Biochemist: The target is a LytTR family transcriptional regulator from Anaerosporobacter: MRVRVHKIDREFEEQVVIECHEVRTEIADIVTYIKSKGNTLPVYEEDKEYKVPVQDIYYLESVDNHVYVYLKKNVYELKMKLYEFEELYGRYEFVRCSKSSIVNLLKIDHLKPALNSRFTARLINGEEVIISRQYASSFRKKIKKAGSAS

The starting minibinder is: QPLTGPDALLRALRGLYEMRVGSGAEARQARQDVRDFLARLEREDPALYAEVMARLEERGEQIPPAQ

Predicted complex (target, then binder):
Amino acid sequence: MRVRVHKIDREFEEQVVIECHEVRTEIADIVTYIKSKGNTLPVYEEDKEYKVPVQDIYYLESVDNHVYVYLKKNVYELKMKLYEFEELYGRYEFVRCSKSSIVNLLKIDHLKPALNSRFTARLINGEEVIISRQYASSFRKKIKKAGSAS
Amino acid sequence: QPLTGPDALLRALRGLYEMRVGSGAEARQARQDVRDFLARLEREDPALYAEVMARLEERGEQIPPAQ
Repeated sequence: MRVRVHKIDREFEEQVVIECHEVRTEIADIVTYIKSKGNTLPVYEEDKEYKVPVQDIYYLESVDNHVYVYLKKNVYELKMKLYEFEELYGRYEFVRCSKSSIVNLLKIDHLKPALNSRFTARLINGEEVIISRQYASSFRKKIKKAGSAS
Repeated sequence: QPLTGPDALLRALRGLYEMRVGSGAEARQARQDVRDFLARLEREDPALYAEVMARLEERGEQIPPAQ
């Protein structure tokens, strides 16, 4: 797939145009990802509601069936199950990295080996997230697939 | 209003996170804040404190010393 990017003057609206012979699954996924930009989610600090851009989430973690979302510096509760988040966002930058965690691939600075065939993702804010052994293979497949599209 | 288990854990996780990702004065303030919160929780609701501490220990969290 050939990609062109053209800068336009600020007076014109930005757009994405996809030319394809048919709308295959890969094309439909790209469209969904583009439409997901600017999506917000309600998150909670006790009984206070905030709205956060989905793209600002660094990772999620489930503890005792409560999901916590980690942004650059802040932590909130998301009143959604981890598997439901994975169904909505797991096809793009979000990937399951353990039984209890989902990480944003676009927030990873680098990967490094860890003990017992695990590895860690160092995030761009300095946080580290463990990719468990059970998820290491599927995680690497997700990264390889995302990289091969370039 | 009394703090629920998930809300108590949220406060602890946030404080520990800010210690890890913050720098300078931000990290020092976060360390103080989480220490003060955990000390107060231990006094006011020891059962909830024990629950929060168990979850933090299962995660391998490093708890700031009480000083």

Structural biologist: All structures and binding effects here are predicted rather than measured, and could be mistaken.

Biochemist: Is the binder's E18R mutant predicted to bind more strongly than the start?

Structural biologist: Yes, it appears to. In helix 1, E18 only grazes the target's K73 and N74. Arginine hydrogen-bonds to N74 and the K73 backbone, probably because its longer side chain brings donors within reach of that loop. This mutant becomes the reference.

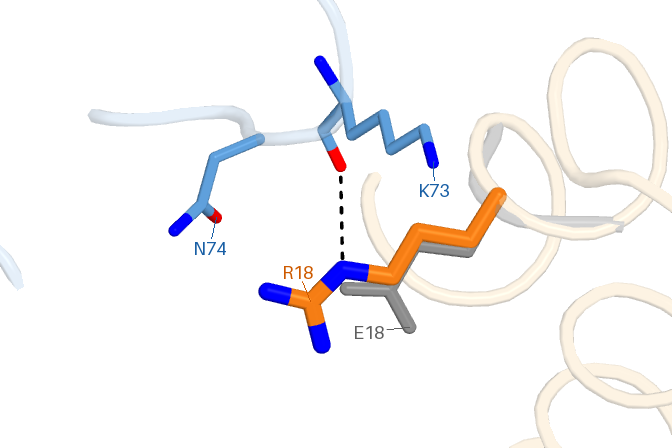
E18R beside target K73 and N74, with the old side chain gray, the new one orange and target residues blue. In every panel, a dashed line is a polar contact in that particular model; a bond that most other predictions lack is treated as absent in the text.

Biochemist: What is the expected effect of G22N with Q62R?

Structural biologist: They are expected to diminish binding greatly. Neither loop position had a steady contact, and R62 still has none. N22 packs against and hydrogen-bonds to target K73, but binder R18 loses its bond to that residue's backbone. Replacing a flexible glycine may strain the loop, though the changes aren't separated.

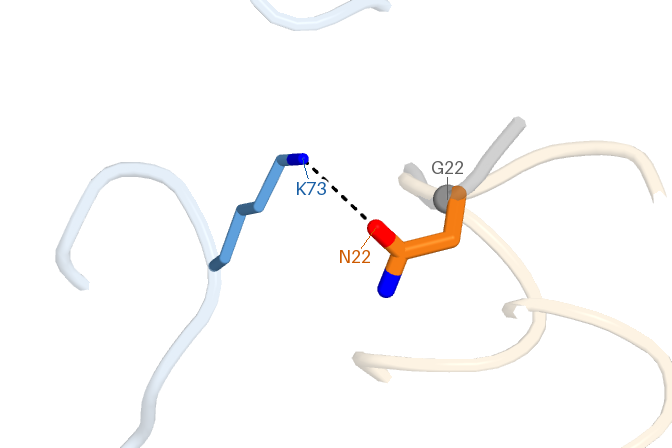
G22N with target K73.

Biochemist: Does P6V with L9H show enhanced predicted affinity over the reference?

Structural biologist: No, sharply diminished. Early in helix 1, V6 keeps proline's contact with target H66 and adds E77, but loses the backbone hydrogen bond to Y68. H9 packs on target V63 and Y68 as leucine did, and hydrogen-bonds to Y68. Losing proline's rigidity or partly burying a polar ring could outweigh that gain.

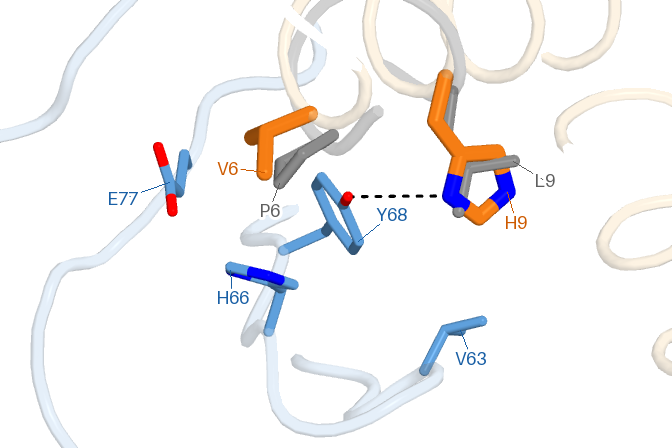
P6V and L9H with target V63, H66, Y68 and E77.

Biochemist: Would D7K with L13F bind better or worse?

Structural biologist: Neither; the prediction is about the same, so the reference stays. K7 replaces a like-charge approach to target E77 with a salt bridge to D47. F13 adds target V63 to leucine's Y68 contact, but binder L9 loses both. The gains and losses may cancel.

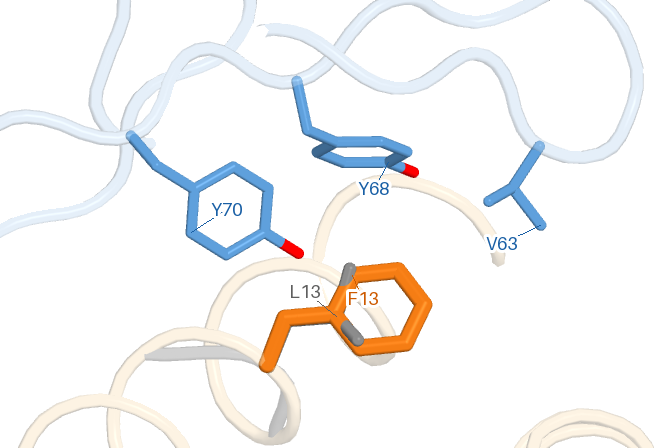
L13F with target V63, Y68 and Y70.

Biochemist: True or false: L9W with L10R is predicted to outperform the reference.

Structural biologist: False, it would underperform badly. W9 keeps leucine's target partners, V63 and Y68. R10 retains packing on target E45, Y68, V75 and Y76, adding a salt bridge to E45 and a bond to the V75 backbone. Binder R14 and R18 each lose a hydrogen bond to the target backbone. Tryptophan's bulk may shift the helix, but neither change is isolated.

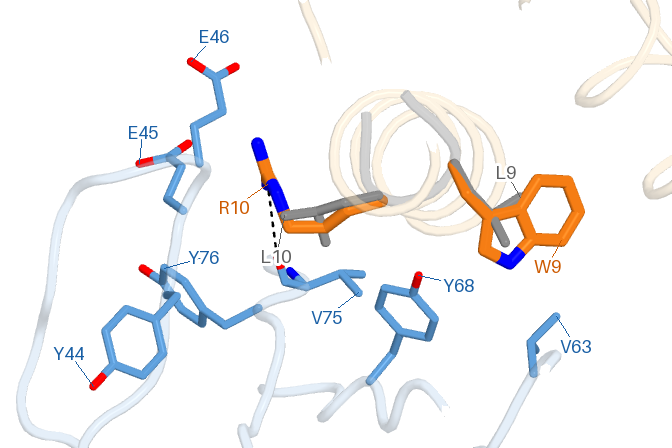
L9W and L10R with target E45, V63, Y68, V75 and Y76.

Biochemist: Give me a call on Y17N with V21L: keep, cut or indifferent?

Structural biologist: Cut; predicted binding worsens greatly. Y17, in helix 1, lies against target Y70, K73, N74, V75 and E127, hydrogen-bonding to N125 and the L71 backbone. Asparagine keeps only the Y70 and V75 packing, and bonds to E127 instead. L21 loses valine's E127 contact, and binder R18 and E26 lose their polar links. Asparagine seems too small to fill this site.

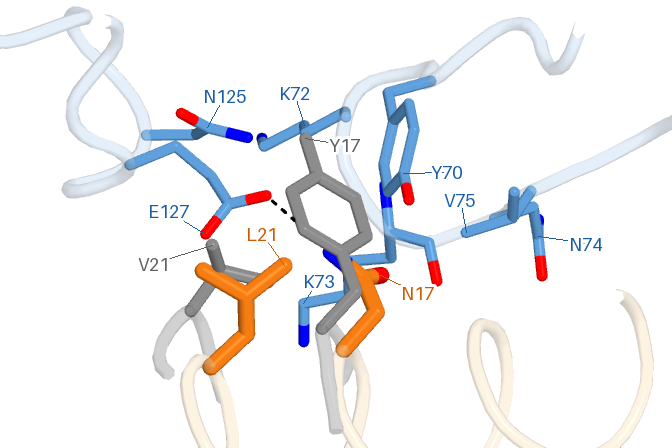
Y17N and V21L with target Y70, K73, V75, N125 and E127.

Biochemist: Is L13F with Y17W predicted to bind more strongly?

Structural biologist: No, it appears to bind more weakly. F13 spreads across target V63, Y68 and Y70, again with binder L9 losing contact. W17 keeps most of tyrosine's packing and bonds to the target's L71 and K72 backbones, but loses N74 and N125. A large ring may partly substitute, while lacking tyrosine's hydroxyl.

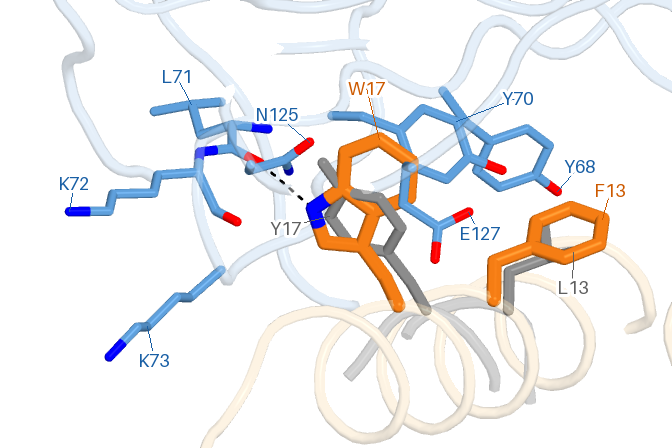
L13F and Y17W with target Y68, Y70, L71, K72 and N125.

Biochemist: What should I expect from D7E with Y17A?

Structural biologist: A large predicted loss, with no reliable bound structure to inspect. E7 keeps the negative charge that sat near target E77, while alanine removes the ring that lay against Y70 and V75. The missing ring is the likelier cause.

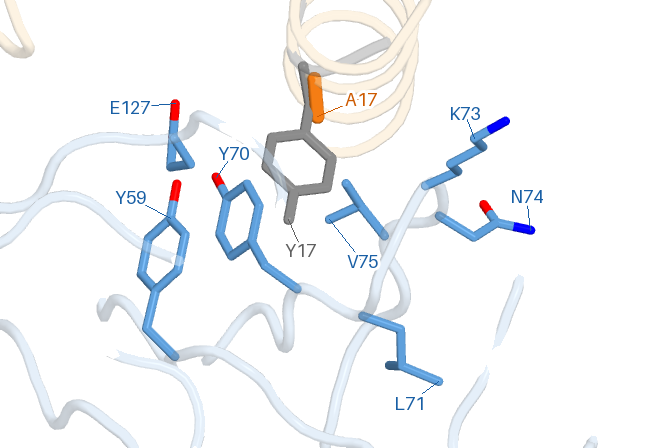
Y17A, laid onto the reference pose, with target Y70, L71, V75 and E127.

Biochemist: Does D7A with R20E enhance modelled affinity?

Structural biologist: No, it is greatly diminished, and the binder's placement is uncertain. Alanine trims a side chain that touched target E46. R20, in helix 1, formed a salt bridge with target E127, so glutamate plausibly turns attraction into repulsion.

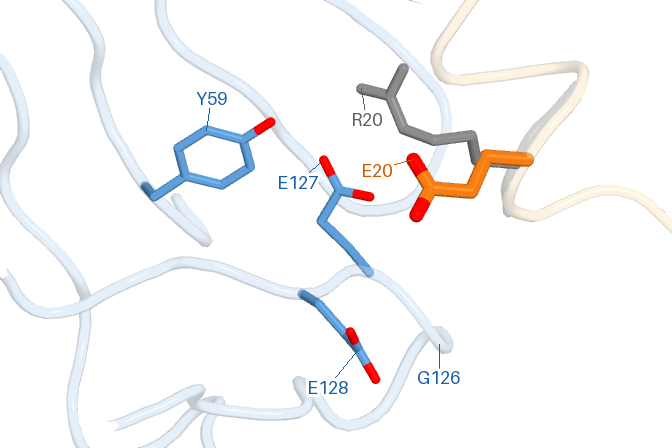
R20E, laid onto the reference pose, with target Y59, E127 and E128.

Biochemist: Would R20Y alone bind better or worse?

Structural biologist: Far worse, by prediction. Tyrosine only brushes target E127, so the salt bridge is gone, and binder V21 loses target N125. This single change suggests that an aromatic ring cannot stand in for the positive charge.

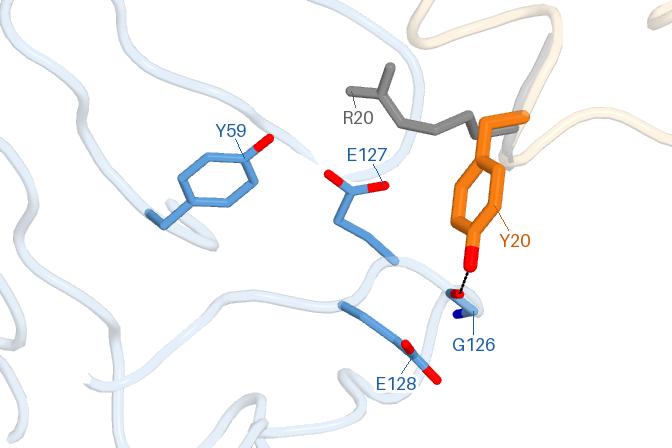
R20Y with target Y59, E127 and E128.

Biochemist: True or false: V21A with E26L would beat the reference.

Structural biologist: False; it is predicted to fall far short. V21 fits against target K73, N125 and E127, whereas alanine hardly reaches K72 and K73. In helix 2, leucine gives up E26's salt bridge to target K73 and finds no lasting partner. Either loss could loosen the hold on that loop.

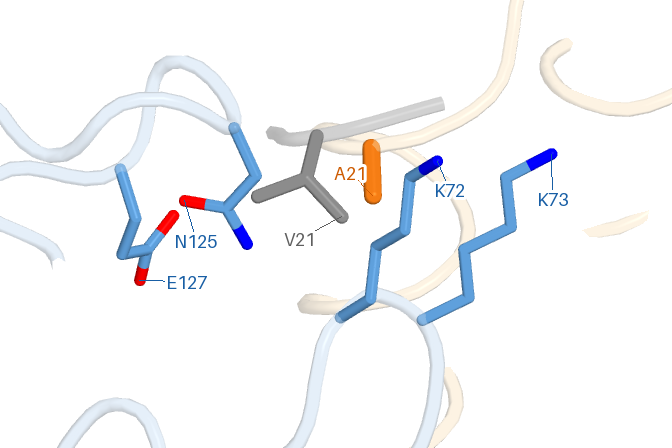
V21A with target K72, K73, N125 and E127.

Biochemist: Keep, cut or indifferent on L3I?

Structural biologist: Indifferent; predicted binding is flat, and the reference stays. L3, in the N-terminal loop, touches target E46, and isoleucine doesn't. That peripheral contact between a greasy side chain and an acid apparently matters little.

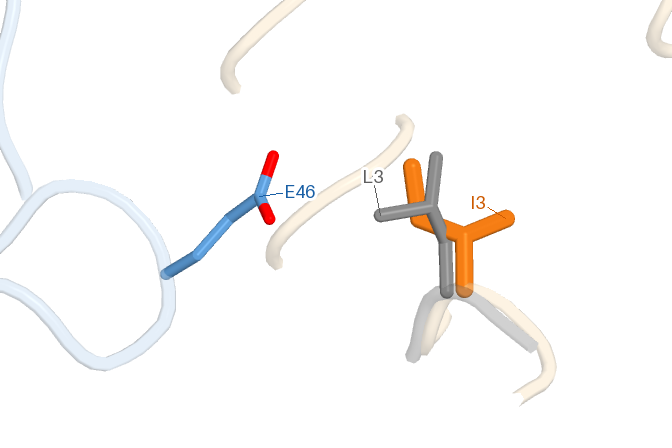
L3I with target E46.

Biochemist: Is R14Y with Y17L predicted to bind more strongly?

Structural biologist: No, far more weakly, without a dependable bound arrangement. R14, in helix 1, made a salt bridge to target E45 and hydrogen bonds to N74 and the V75 backbone. Tyrosine cannot supply that charge, and L17 has neither the old ring nor its hydroxyl. Both could contribute.

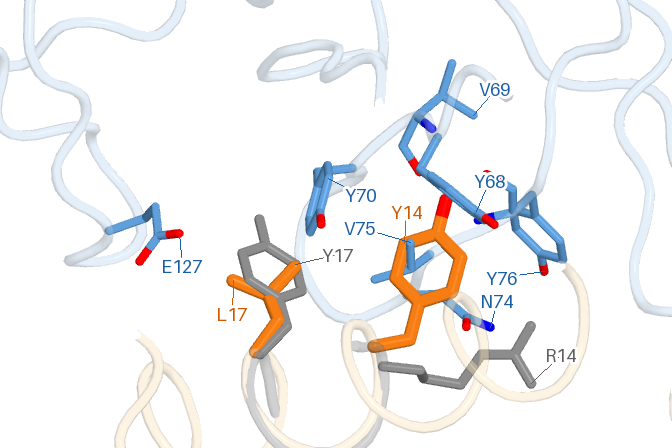
R14Y and Y17L, laid onto the reference pose, with target Y70, N74, V75 and E127.

Biochemist: What is the expected effect of R11E with R59P?

Structural biologist: Binding is expected to drop steeply, and no convincing complex emerges. R11 paired with target E46, and R59 with target E61. Glutamate would face another acid, while proline removes a charge and may disrupt helix 3.

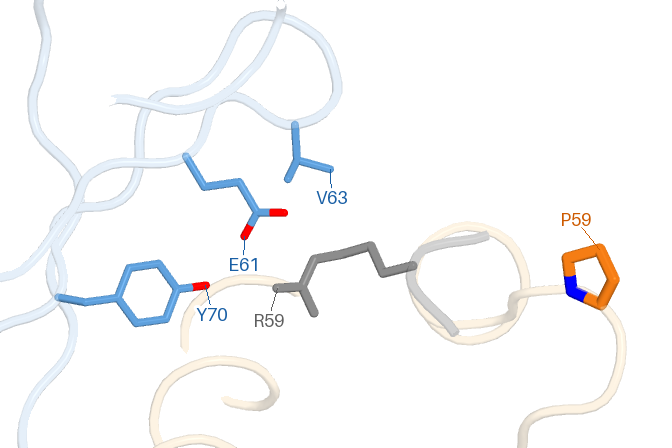
R59P, laid onto the reference pose, with target E61, V63 and Y70.

Biochemist: Does R20M show enhanced predicted affinity?

Structural biologist: No, much diminished, and its position on the target is unresolved. Methionine is long and flexible like arginine, but cannot form the salt bridge to target E127. Together with the glutamate and tyrosine mutants, this points to charge as the requirement.

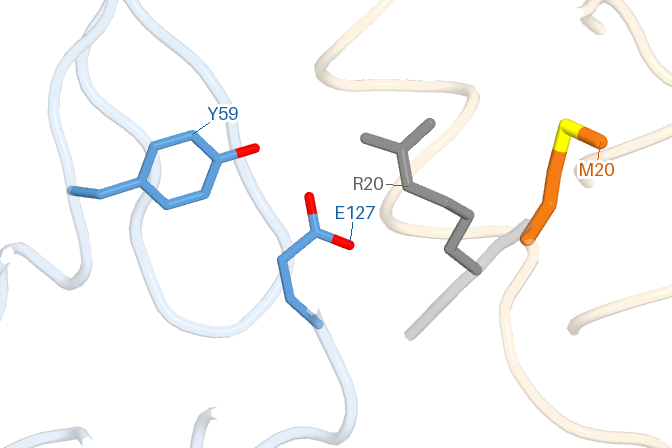
R20M, laid onto the reference pose, with target Y59 and E127.

Biochemist: Would Y17I with E26R bind better or worse?

Structural biologist: Far worse in the prediction, with no trustworthy bound structure. Isoleucine lacks tyrosine's reach and its hydroxyl for bonding to the target's loops. R26 would put a positive charge where glutamate paired with target K73. Their separate costs are unknown.

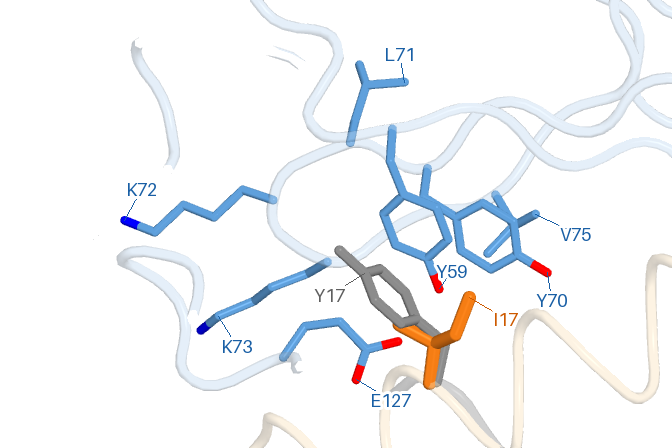
Y17I, laid onto the reference pose, with target Y70, L71, K73, V75 and E127.

Biochemist: True or false: G5L with A50D would outperform the reference.

Structural biologist: True, it is predicted to, and it becomes the reference. Neither position had a steady contact. L5 just skims target D64, D50 in helix 3 stays clear of the target, and binder L9 loses target Y68. The contacts don't explain the gain, although replacing glycine might steady helix 1.

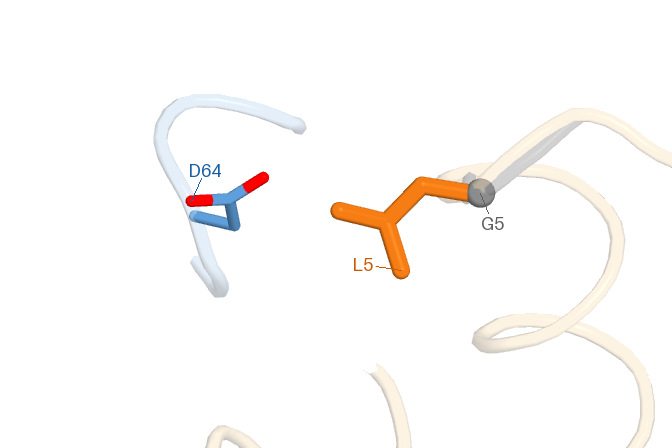
G5L with target D64.

Biochemist: Your call on L10R with R59K: keep, cut or indifferent?

Structural biologist: Keep; predicted binding improves. R10 preserves leucine's packing on target E45, Y68, V75 and Y76, adding salt bridges to E45 and E46 and a bond to the V75 backbone. Binder R14 gives up its hydrogen bonds but still pairs with E45. K59 retains arginine's target contacts, V63 and the E61 salt bridge.

Arginine's long stem and charged tip seem suited to tyrosines bordered by acids. However, L10R also appeared in a mutant predicted to be much weaker, so its partner change or the background matters, and it cannot take sole credit.

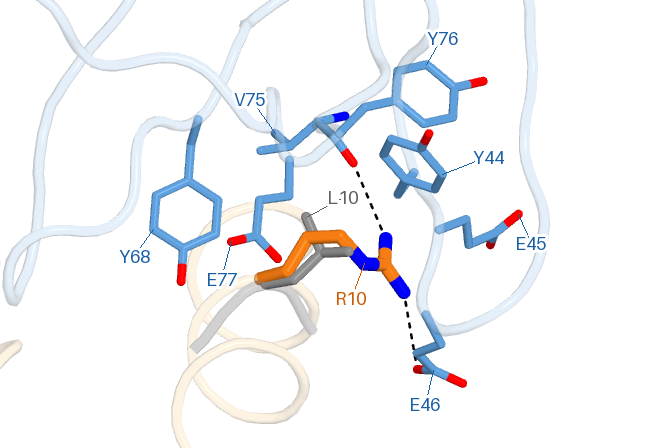
L10R with target E45, E46, Y68, V75 and Y76.

Biochemist: Which design is best overall?

Structural biologist: That one, carrying G5L, L10R, E18R, A50D and R59K. It is predicted to bind far better than the start, with a confidently modelled interface: QPLTLPDALRRALRGLYRMRVGSGAEARQARQDVRDFLARLEREDPALYDEVMARLEEKGEQIPPAQ

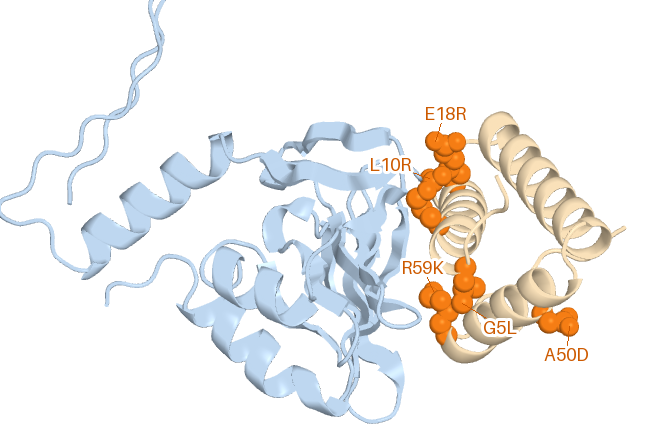
The final complex, with the target pale blue, the binder pale orange and the changed side chains as orange spheres.

Biochemist: What does this target want from a binder?

Structural biologist: The predictions favor a helix that lays nonpolar surface across the target's Y68, Y70 and V75, surrounded by complementary charges. Binder position 17 appears to want tyrosine, for both packing and hydrogen bonds, although every replacement came with a second change. P6, L13 and V21 provide the flanking contacts.

The clearest single-change evidence favors arginine at binder position 20, facing target E127, and at 18, bonding to the target's K73 and N74. The best design also sets R10, R11 and R14 against target E45 and E46, R55 against D64, and K59 against E61. The binder's E26 supplies the opposite charge for target K73.

The predictions argue against removing R20's charge or replacing Y17, especially with something smaller. Less certainly, avoid reversing the charges at 11 and 26, shrinking V21, putting histidine or tryptophan at 9, altering P6 or G22, or placing proline in helix 3. An added contact is no guarantee of better predicted binding, since neighboring residues often lose theirs.